Redesigning a minibinder for a carboxymuconolactone decarboxylase family protein

The starting design was a 63-residue helical minibinder that lay with its first two helices against its target, a carboxymuconolactone decarboxylase family protein from an Actinomycetota bacterium. Every structure and every effect on binding described here was predicted by computer, not measured.

The target: MTDHPNLTIGRAAMDAAAPGIPDLIDASIGTLAPNTARRIYEQIWGDVYQDPTLGLRDRTLISIAAATAIGGAETNLTLQTHIALNAGVTPAEIVATIEHVAVVAGFPRTQTALNTVRDVFTQRNVAI

The starting binder: SFFAIGQIAKILASQNEADAEAIERAVKRMLREVDPDDHESRRILEAALREVQKIIREFRARQ

Predicted complex (target, then binder):
């Protein structure tokens, strides 16, 4: 292994949370912007996510809230919703998280996010 | 297990033909490596592969 240990740790952690997704990132983002793919693994999954202060469940809810508030991040929201469900977060908890964002981001962003997570729930055949 | 692959592969493959071909290769590799006893993951990956291959045919038909 000639790479930073966080690269190997991060790629494995992301694959455990969302099986197969690192292979897709490598094939897409990794061809255009290989440094961006490496940073996802090293700095995010291999560094930030390794801090035990927050577990994966809490991190997915924070990420869902942030993606909802920013808007235009529907692909990331789709991925984070799948990761949350894989980690045992319930559909009701995801909906409640998005509804809470309306306090600061308003209903248009919240409605868009609810539509996105509904598509994920439908894909996985789950409901509140 | 592989639940995210279907939606994400479709999104990523829809950008252009080269991306679609790269995504197809990645999904094929995952199918070769998946546990043969994990029937749910195999079914999901096979469905994703069919969708990506359809996207590739659509790109080629437009050229």
């Amino acid at each position: 292994m000639t790479d930073h240990p966080n690269l190997t740790i991060g790629r494995a952690a992301m694959d455990a949370a969302a099986p197969g997704i690192p292979d897709l990132i490598d094939a897409s983002i990794g061809t255009l912007a290989p440094n961006t793919a490496r940073r996802i693994y090293e700095q995010i999954w291999g560094d930030v996510y390794q801090d035990p202060t927050l577990g994966l469940r809490d991190r997915t809810l924070i990420s869902i809230a942030a993606a909802t508030a920013i808007g235009g991040a529907e692909t990331n929201l789709t991925l984070q919703t799948h990761i949350a469900l894989n980690a045992g977060v319930t559909p009701a908890e995801i909906v409640a998280t998005i509804e809470h964002v309306a306090v600061v981001a308003g209903f248009p962003r919240t409605q868009t996010a609810l539509n996105t997570v509904r598509d994920v729930f439908t894909q996985r055949n789950v409901a509140i | 297990s592989f639940f995210a692959i279907g939606q994400i592969a479709k999104i990523l493959a829809s950008q252009n033909e080269a991306d679609a071909e790269a995504i197809e290769r990645a999904v094929k590799r995952m199918l070769r490596e998946v546990d043969p006893d994990d029937h749910e993951s195999r079914r999901i990956l096979e469905a994703a592969l069919r969708e990506v291959q359809k996207i590739i045919r659509e790109f080629r038909a437009r050229q």

The binder's first helix ran along target residues G20, I21 and L24 on one side and T75, T78, L79 and H82 on the other, and also reached Q123 and R124. Its second helix covered target G20, L24 and A27. In each round, a script made substitutions in the template, meaning the best design so far.

The first round tried A4L. The binder's alanine sat against target I21 and H82. The variant underperformed badly in silico and could not be placed reliably on the target. With no trustworthy contacts to read, one could only infer that leucine was too bulky for the space.

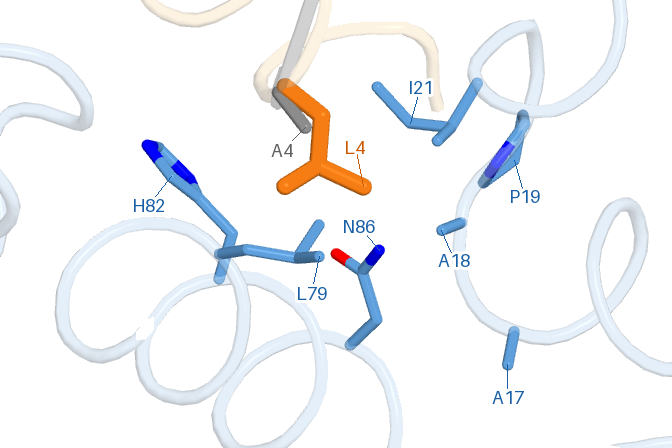
A4L near target I21, L79 and H82, with the old side chain gray, the new one orange and target residues blue. Here and below, any dashes link polar atoms that lie close in one sampled model; the description keeps to bonds found in a majority of the models.

Next came M30N, in the second helix, where methionine lay over target G20 and L24. The prediction was essentially unchanged, and the template stayed. Asparagine formed a hydrogen bond to target D23, while binder I11, L12 and A22 each lost a contact. The polar gain may have roughly offset the lost packing.

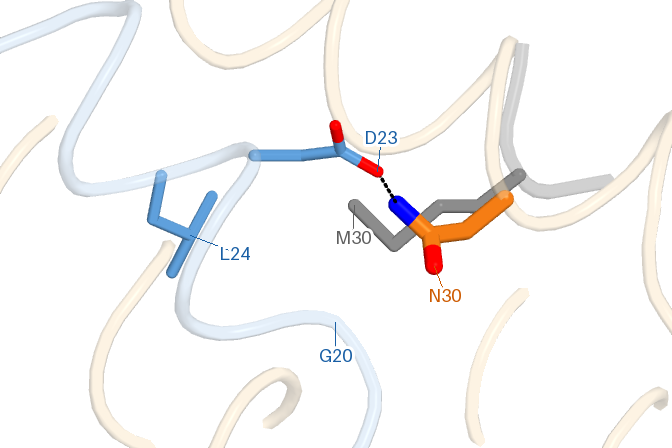
M30N beside target G20, D23 and L24.

Round three made I5V, at a first-helix residue that also rested on target G20 and L24. This came out ahead in the prediction and became the template. Valine kept both partners, and binder F3 gained contact with target Q123, though binder L12 left target S28. Perhaps the shorter side chain let the helix settle more comfortably.

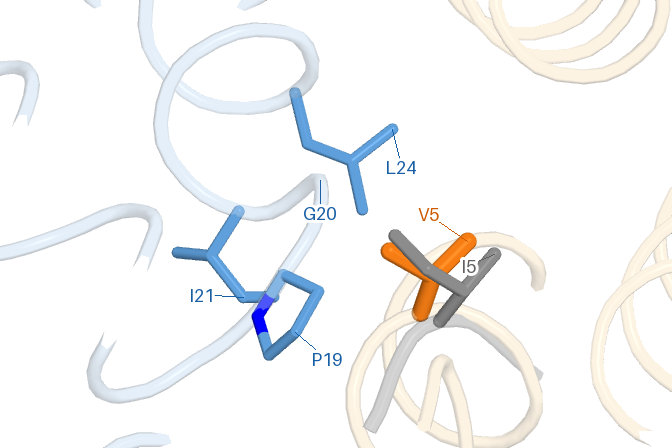
I5V with target G20, I21 and L24.

Round four paired F3D with Q7V. The phenylalanine lay against target Q123 and R124; the glutamine touched target T78, V120 and Q123 and hydrogen-bonded to H82. The pair was predicted to diminish binding and was dropped. Aspartate made a salt bridge with target R124, but valine only grazed its neighbours, and binder I8 lost target T78 and L79. Valine's side chain cannot hydrogen-bond, so the missing link to target H82 was a plausible cost, though neither substitution was tested alone.

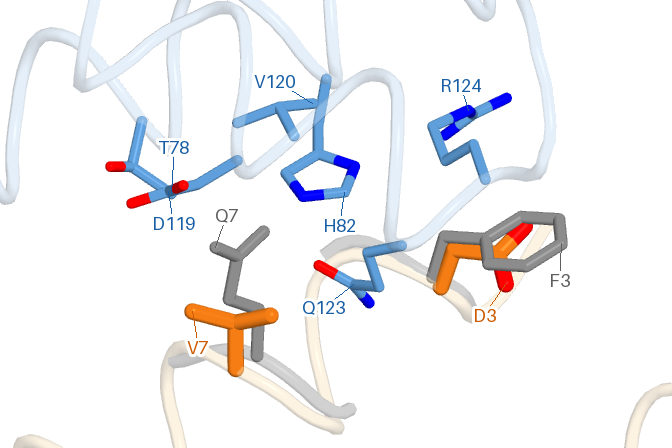
Q7V and F3D with target T78, H82, Q123 and R124.

F3D appeared again in round five, with L12W, A22Y and I23G. Binder F3 still met target Q123 and R124, binder L12 and I23 both leaned on target L24, and binder A22 on target A27. The combination fell far behind in the prediction. Aspartate hydrogen-bonded to target Q123, tryptophan spread over target L24, I25, S28 and I29, and tyrosine reached target S28 and T31. Glycine, however, nearly let go of target L24, as binder M30 did entirely. Uncovering that leucine, and putting a flexible glycine in a helix, may have outweighed the added contacts.

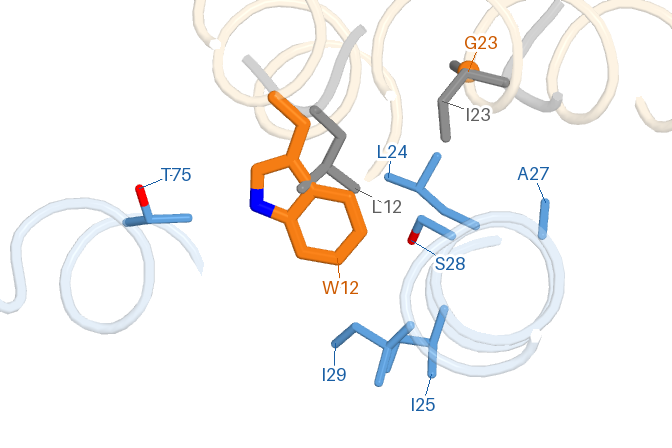
L12W and I23G with target L24, I25, S28 and I29.

Round six combined F2Y, F3H, Q7S and F59H. Binder F2 lay on the target's loop at P19 and G20, F3 on target Q123 and R124, and Q7 between target T78, H82, V120 and Q123. Binder F59, in the third helix, had no lasting target contact. The set outperformed the template in silico, and all four were carried forward. Tyrosine kept the loop contacts, histidine 3 stayed on target R124 with a backbone hydrogen bond to Q123, and histidine 59 remained off the interface. Serine hydrogen-bonded to both target H82 and Q123. These polar links might explain the gain, but the credit belonged to the group.

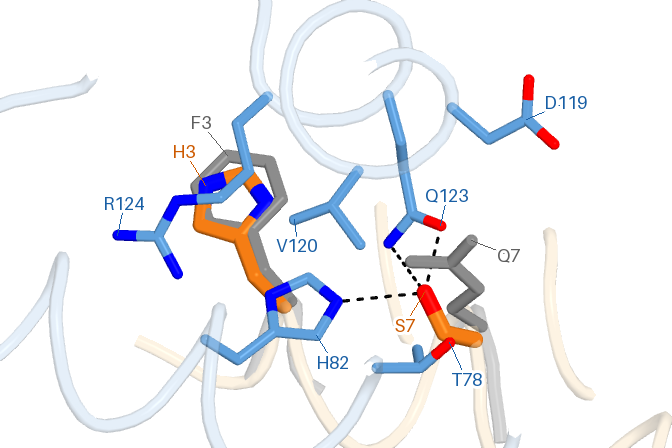
Q7S and F3H with target H82, Q123 and R124.

Round seven made S7A alone, at the serine bonded to target H82 and Q123. It was expected to hurt, so serine stayed. Alanine merely brushed target T78, H82 and Q123, and binder A22 slipped off target A27. Since alanine is serine without the hydroxyl, this was good evidence that the hydrogen bonds mattered in the model.

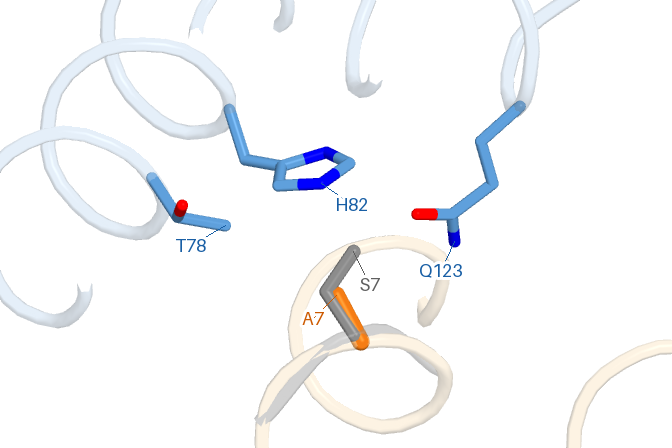
S7A beside target T78, H82 and Q123.

Round eight joined S7A with A4T, changing that same serine and the alanine against target I21 and H82. This variant came out far behind in the prediction. Threonine added contact with target A18 and a hydrogen bond to target N86, but binder Y2 lost target G20 and binder I8 lost target T78. The drop exceeded that of S7A alone, suggesting that the branched threonine crowded its site and shifted the helix.

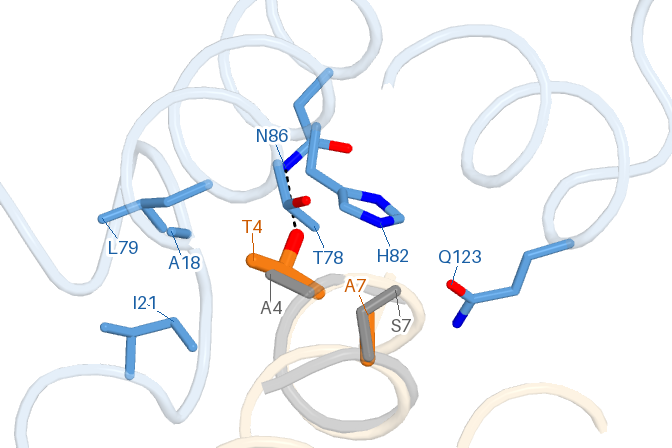
A4T and S7A with target A18, I21, H82, N86 and Q123.

Round nine brought S1N, G6A, I11R and L12M. Binder S1 and G6 were only just in reach of target P19 and Q123, respectively, while binder I11 rested on target T75 and L12 on target L24. The result was level with the template in silico, and none was kept. Asparagine hydrogen-bonded to target N86, arginine lay along target E74 and T75 and bonded to T78, methionine kept target L24, and alanine remained marginal. Such polar bonds may gain little when they must compete with water.

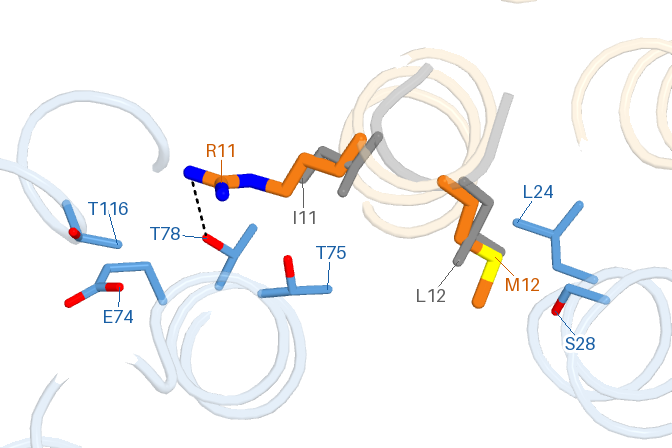
I11R and L12M with target L24, E74, T75 and T78.

In round ten, Y2L replaced the ring lying over target P19 and G20. Binding was predicted to diminish, and tyrosine was retained. Leucine held only target P19, and binder V5, L12 and A22 lost contacts further along. A flat aromatic ring probably covered the proline and glycine better, helping to position the rest of the binder.

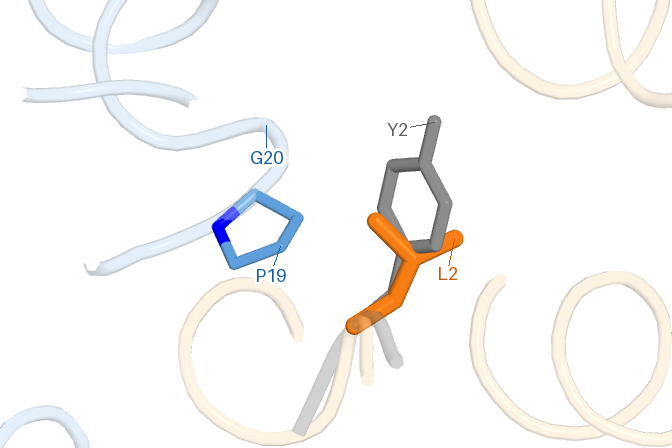
Y2L at target P19 and G20.

Round eleven tried A9V, at a first-helix alanine that scarcely met target L24. It underperformed in silico. Valine came no more into contact, while the neighbouring binder I8 lost target I21, L24 and T78. The extra bulk seemed to disturb the helix's seating without offering anything in return.

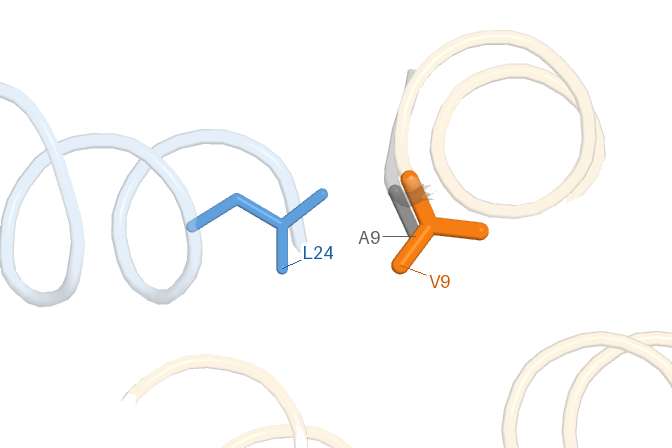
A9V near target L24.

Round twelve combined I8W, A9F, D19E and R32D. Binder I8 nestled among target I21, L24 and T78, binder A9 skimmed target L24, and binder D19 and R32 had no regular partner on the target. Together they were expected to hurt and were discarded. Tryptophan kept target I21 and reached I25, T75 and L79, with a hydrogen bond to the T75 backbone, but gave up L24 and T78. Glutamate found target S28, whereas phenylalanine and aspartate added no firm contact. Either large ring could have spoiled the fit.

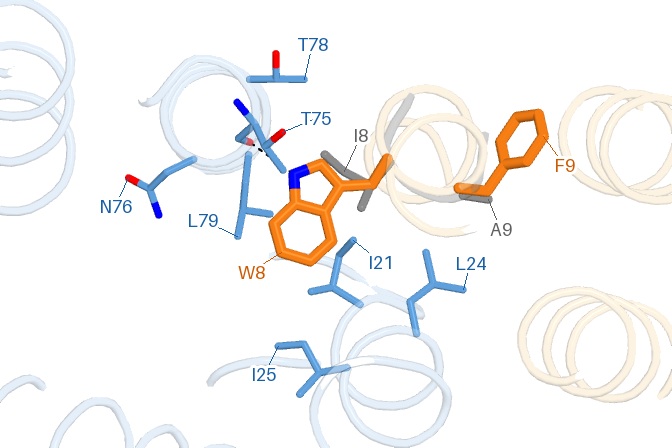
I8W and A9F with target I21, L24, I25, T75, T78 and L79.

Round thirteen made A22V and A26D in the second helix. Binder A22 touched target A27, and binder A26 sat at the fringe of target D23, L24 and A27. The pair was predicted to diminish binding sharply. The contacts hardly changed and did not explain this. One possibility was that the new aspartate put a negative charge too near target D23 and the nonpolar L24.

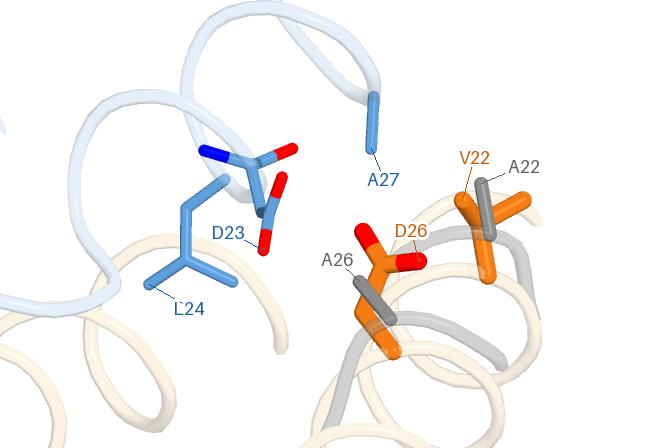
A26D and A22V facing target D23, L24 and A27.

Round fourteen was H3E, at the histidine that lay on target R124 and made a backbone hydrogen bond with target Q123. The prediction hardly moved, and histidine stayed. Glutamate preserved both interactions without forming a salt bridge. A bond involving the backbone may depend little on the side chain, which would suit this tolerance.

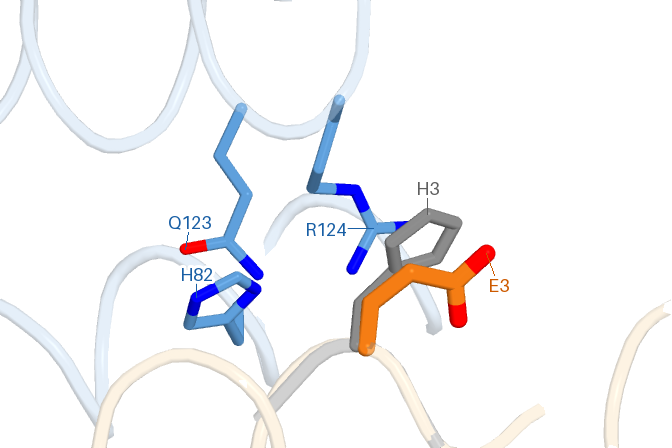
H3E beside target Q123 and R124.

Round fifteen introduced A4T, I8E, L12V and A26G. Binder A4 met target I21 and H82, I8 met target I21, L24 and T78, L12 met target L24, and A26 lightly touched target D23, L24 and A27. The variant underperformed by a wide margin in silico. Threonine kept the alanine's partners, but glutamate now lay against target I21 and L79, valine touched only target S28, and glycine lost contact. Binder V5 also left target L24. A charge among hydrophobic residues and a poorly covered L24 were both likely costs.

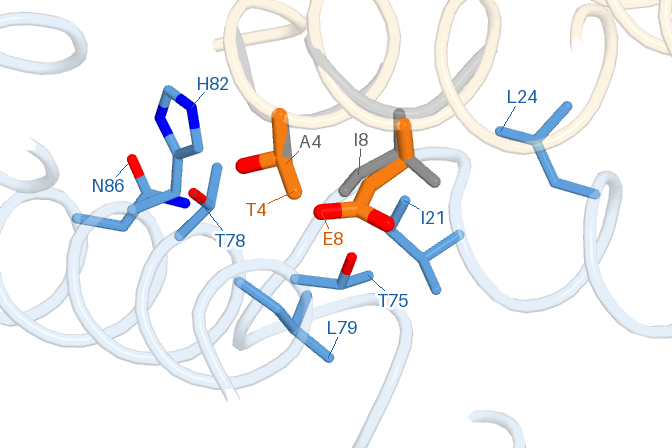
I8E and A4T with target I21, L24, L79 and H82.

Round sixteen paired L12F with D19T. The leucine rested on target L24, and the aspartate had no stable target contact. These were predicted to boost binding, and both entered the template. Phenylalanine spanned target L24 and S28, and threonine also settled against S28. Together they appeared to extend the interface along that target helix, though their shares could not be separated.

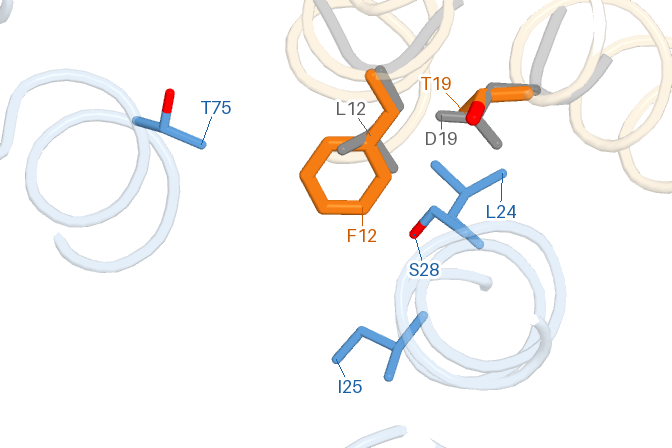
L12F and D19T with target L24 and S28.

Round seventeen made A4I and F12L, replacing the alanine against target I21 and H82 and the ring across target L24 and S28. The outcome was far behind the template in the prediction. Isoleucine additionally touched target A18, P19 and L79, but leucine held only target S28, and binder Y2, V5 and T19 each lost a contact. As with the other larger residues at position 4, crowding was a reasonable inference, here mixed with the loss of the ring.

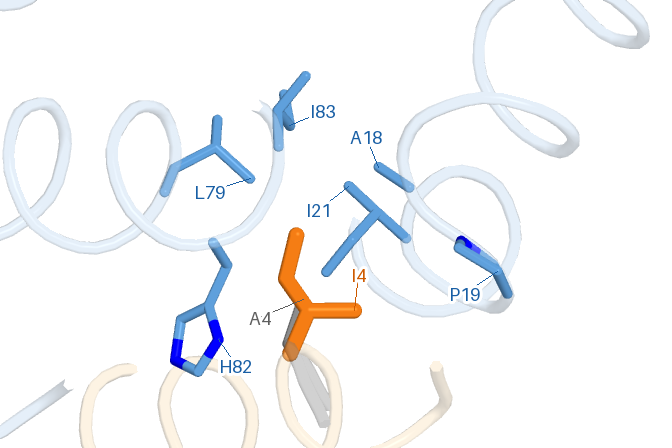
A4I among target A18, P19, I21, L79 and H82.

Round eighteen combined I8F with F12L. Binder I8 sat among target I21, L24 and T78, and binder F12 covered target L24 and S28. The pair was expected to hurt greatly and was not adopted. Leucine kept both partners, while the new phenylalanine added target T75 and L79 but lost L24. Like tryptophan, it may have been the wrong shape for this site, although F12L could have contributed.

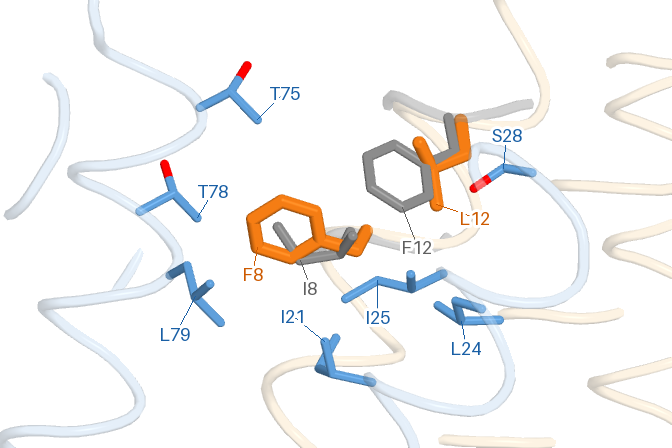
I8F and F12L with target I21, L24, S28, T75, T78 and L79.

The best design overall was the template from round sixteen, carrying F2Y, F3H, I5V, Q7S, L12F, D19T and F59H. It far outperformed the starting design in silico, and its interface was predicted with confidence.

The final binder: SYHAVGSIAKIFASQNEATAEAIERAVKRMLREVDPDDHESRRILEAALREVQKIIREHRARQ

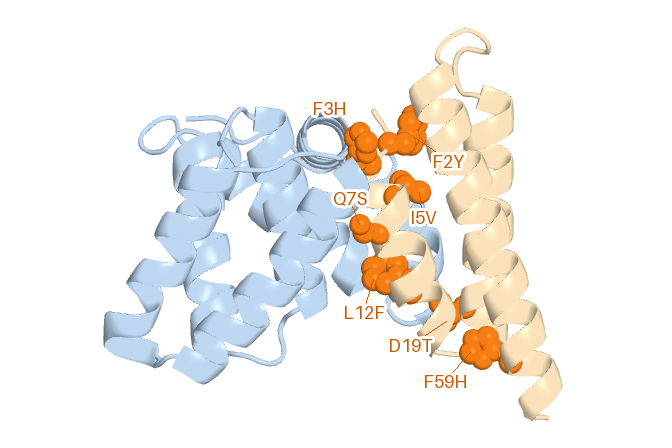
The final complex, with the target pale blue, the binder pale orange and side chains that differ from the start shown as orange spheres.

So what did this target want? The predictions favored a close-fitting first helix, with an aromatic ring at binder position 2 over target P19 and G20, alanine at 4 against target I21 and H82, and valine at 5 on target G20 and L24. They favored a hydrogen-bonding side chain at 7, with serine linking target H82 and Q123, and isoleucine at 8 among target I21, L24 and T78. Phenylalanine at 12 and threonine at 19 were favored as a pair around target S28, while binder I23 helped cover target L24. Binder positions 3, 11 and 30 seemed more tolerant and accepted polar residues.

The predictions disfavored anything larger than alanine at binder positions 4 and 9, and the loss of hydrogen bonding at 7. Designs with a ring or a charge at 8, glycine at 23 or 26, or aspartate at 26 also fell behind, though always alongside other substitutions. Extra contacts at one position often came with losses elsewhere, and the predictions favored keeping the whole helix seated and target L24 well covered.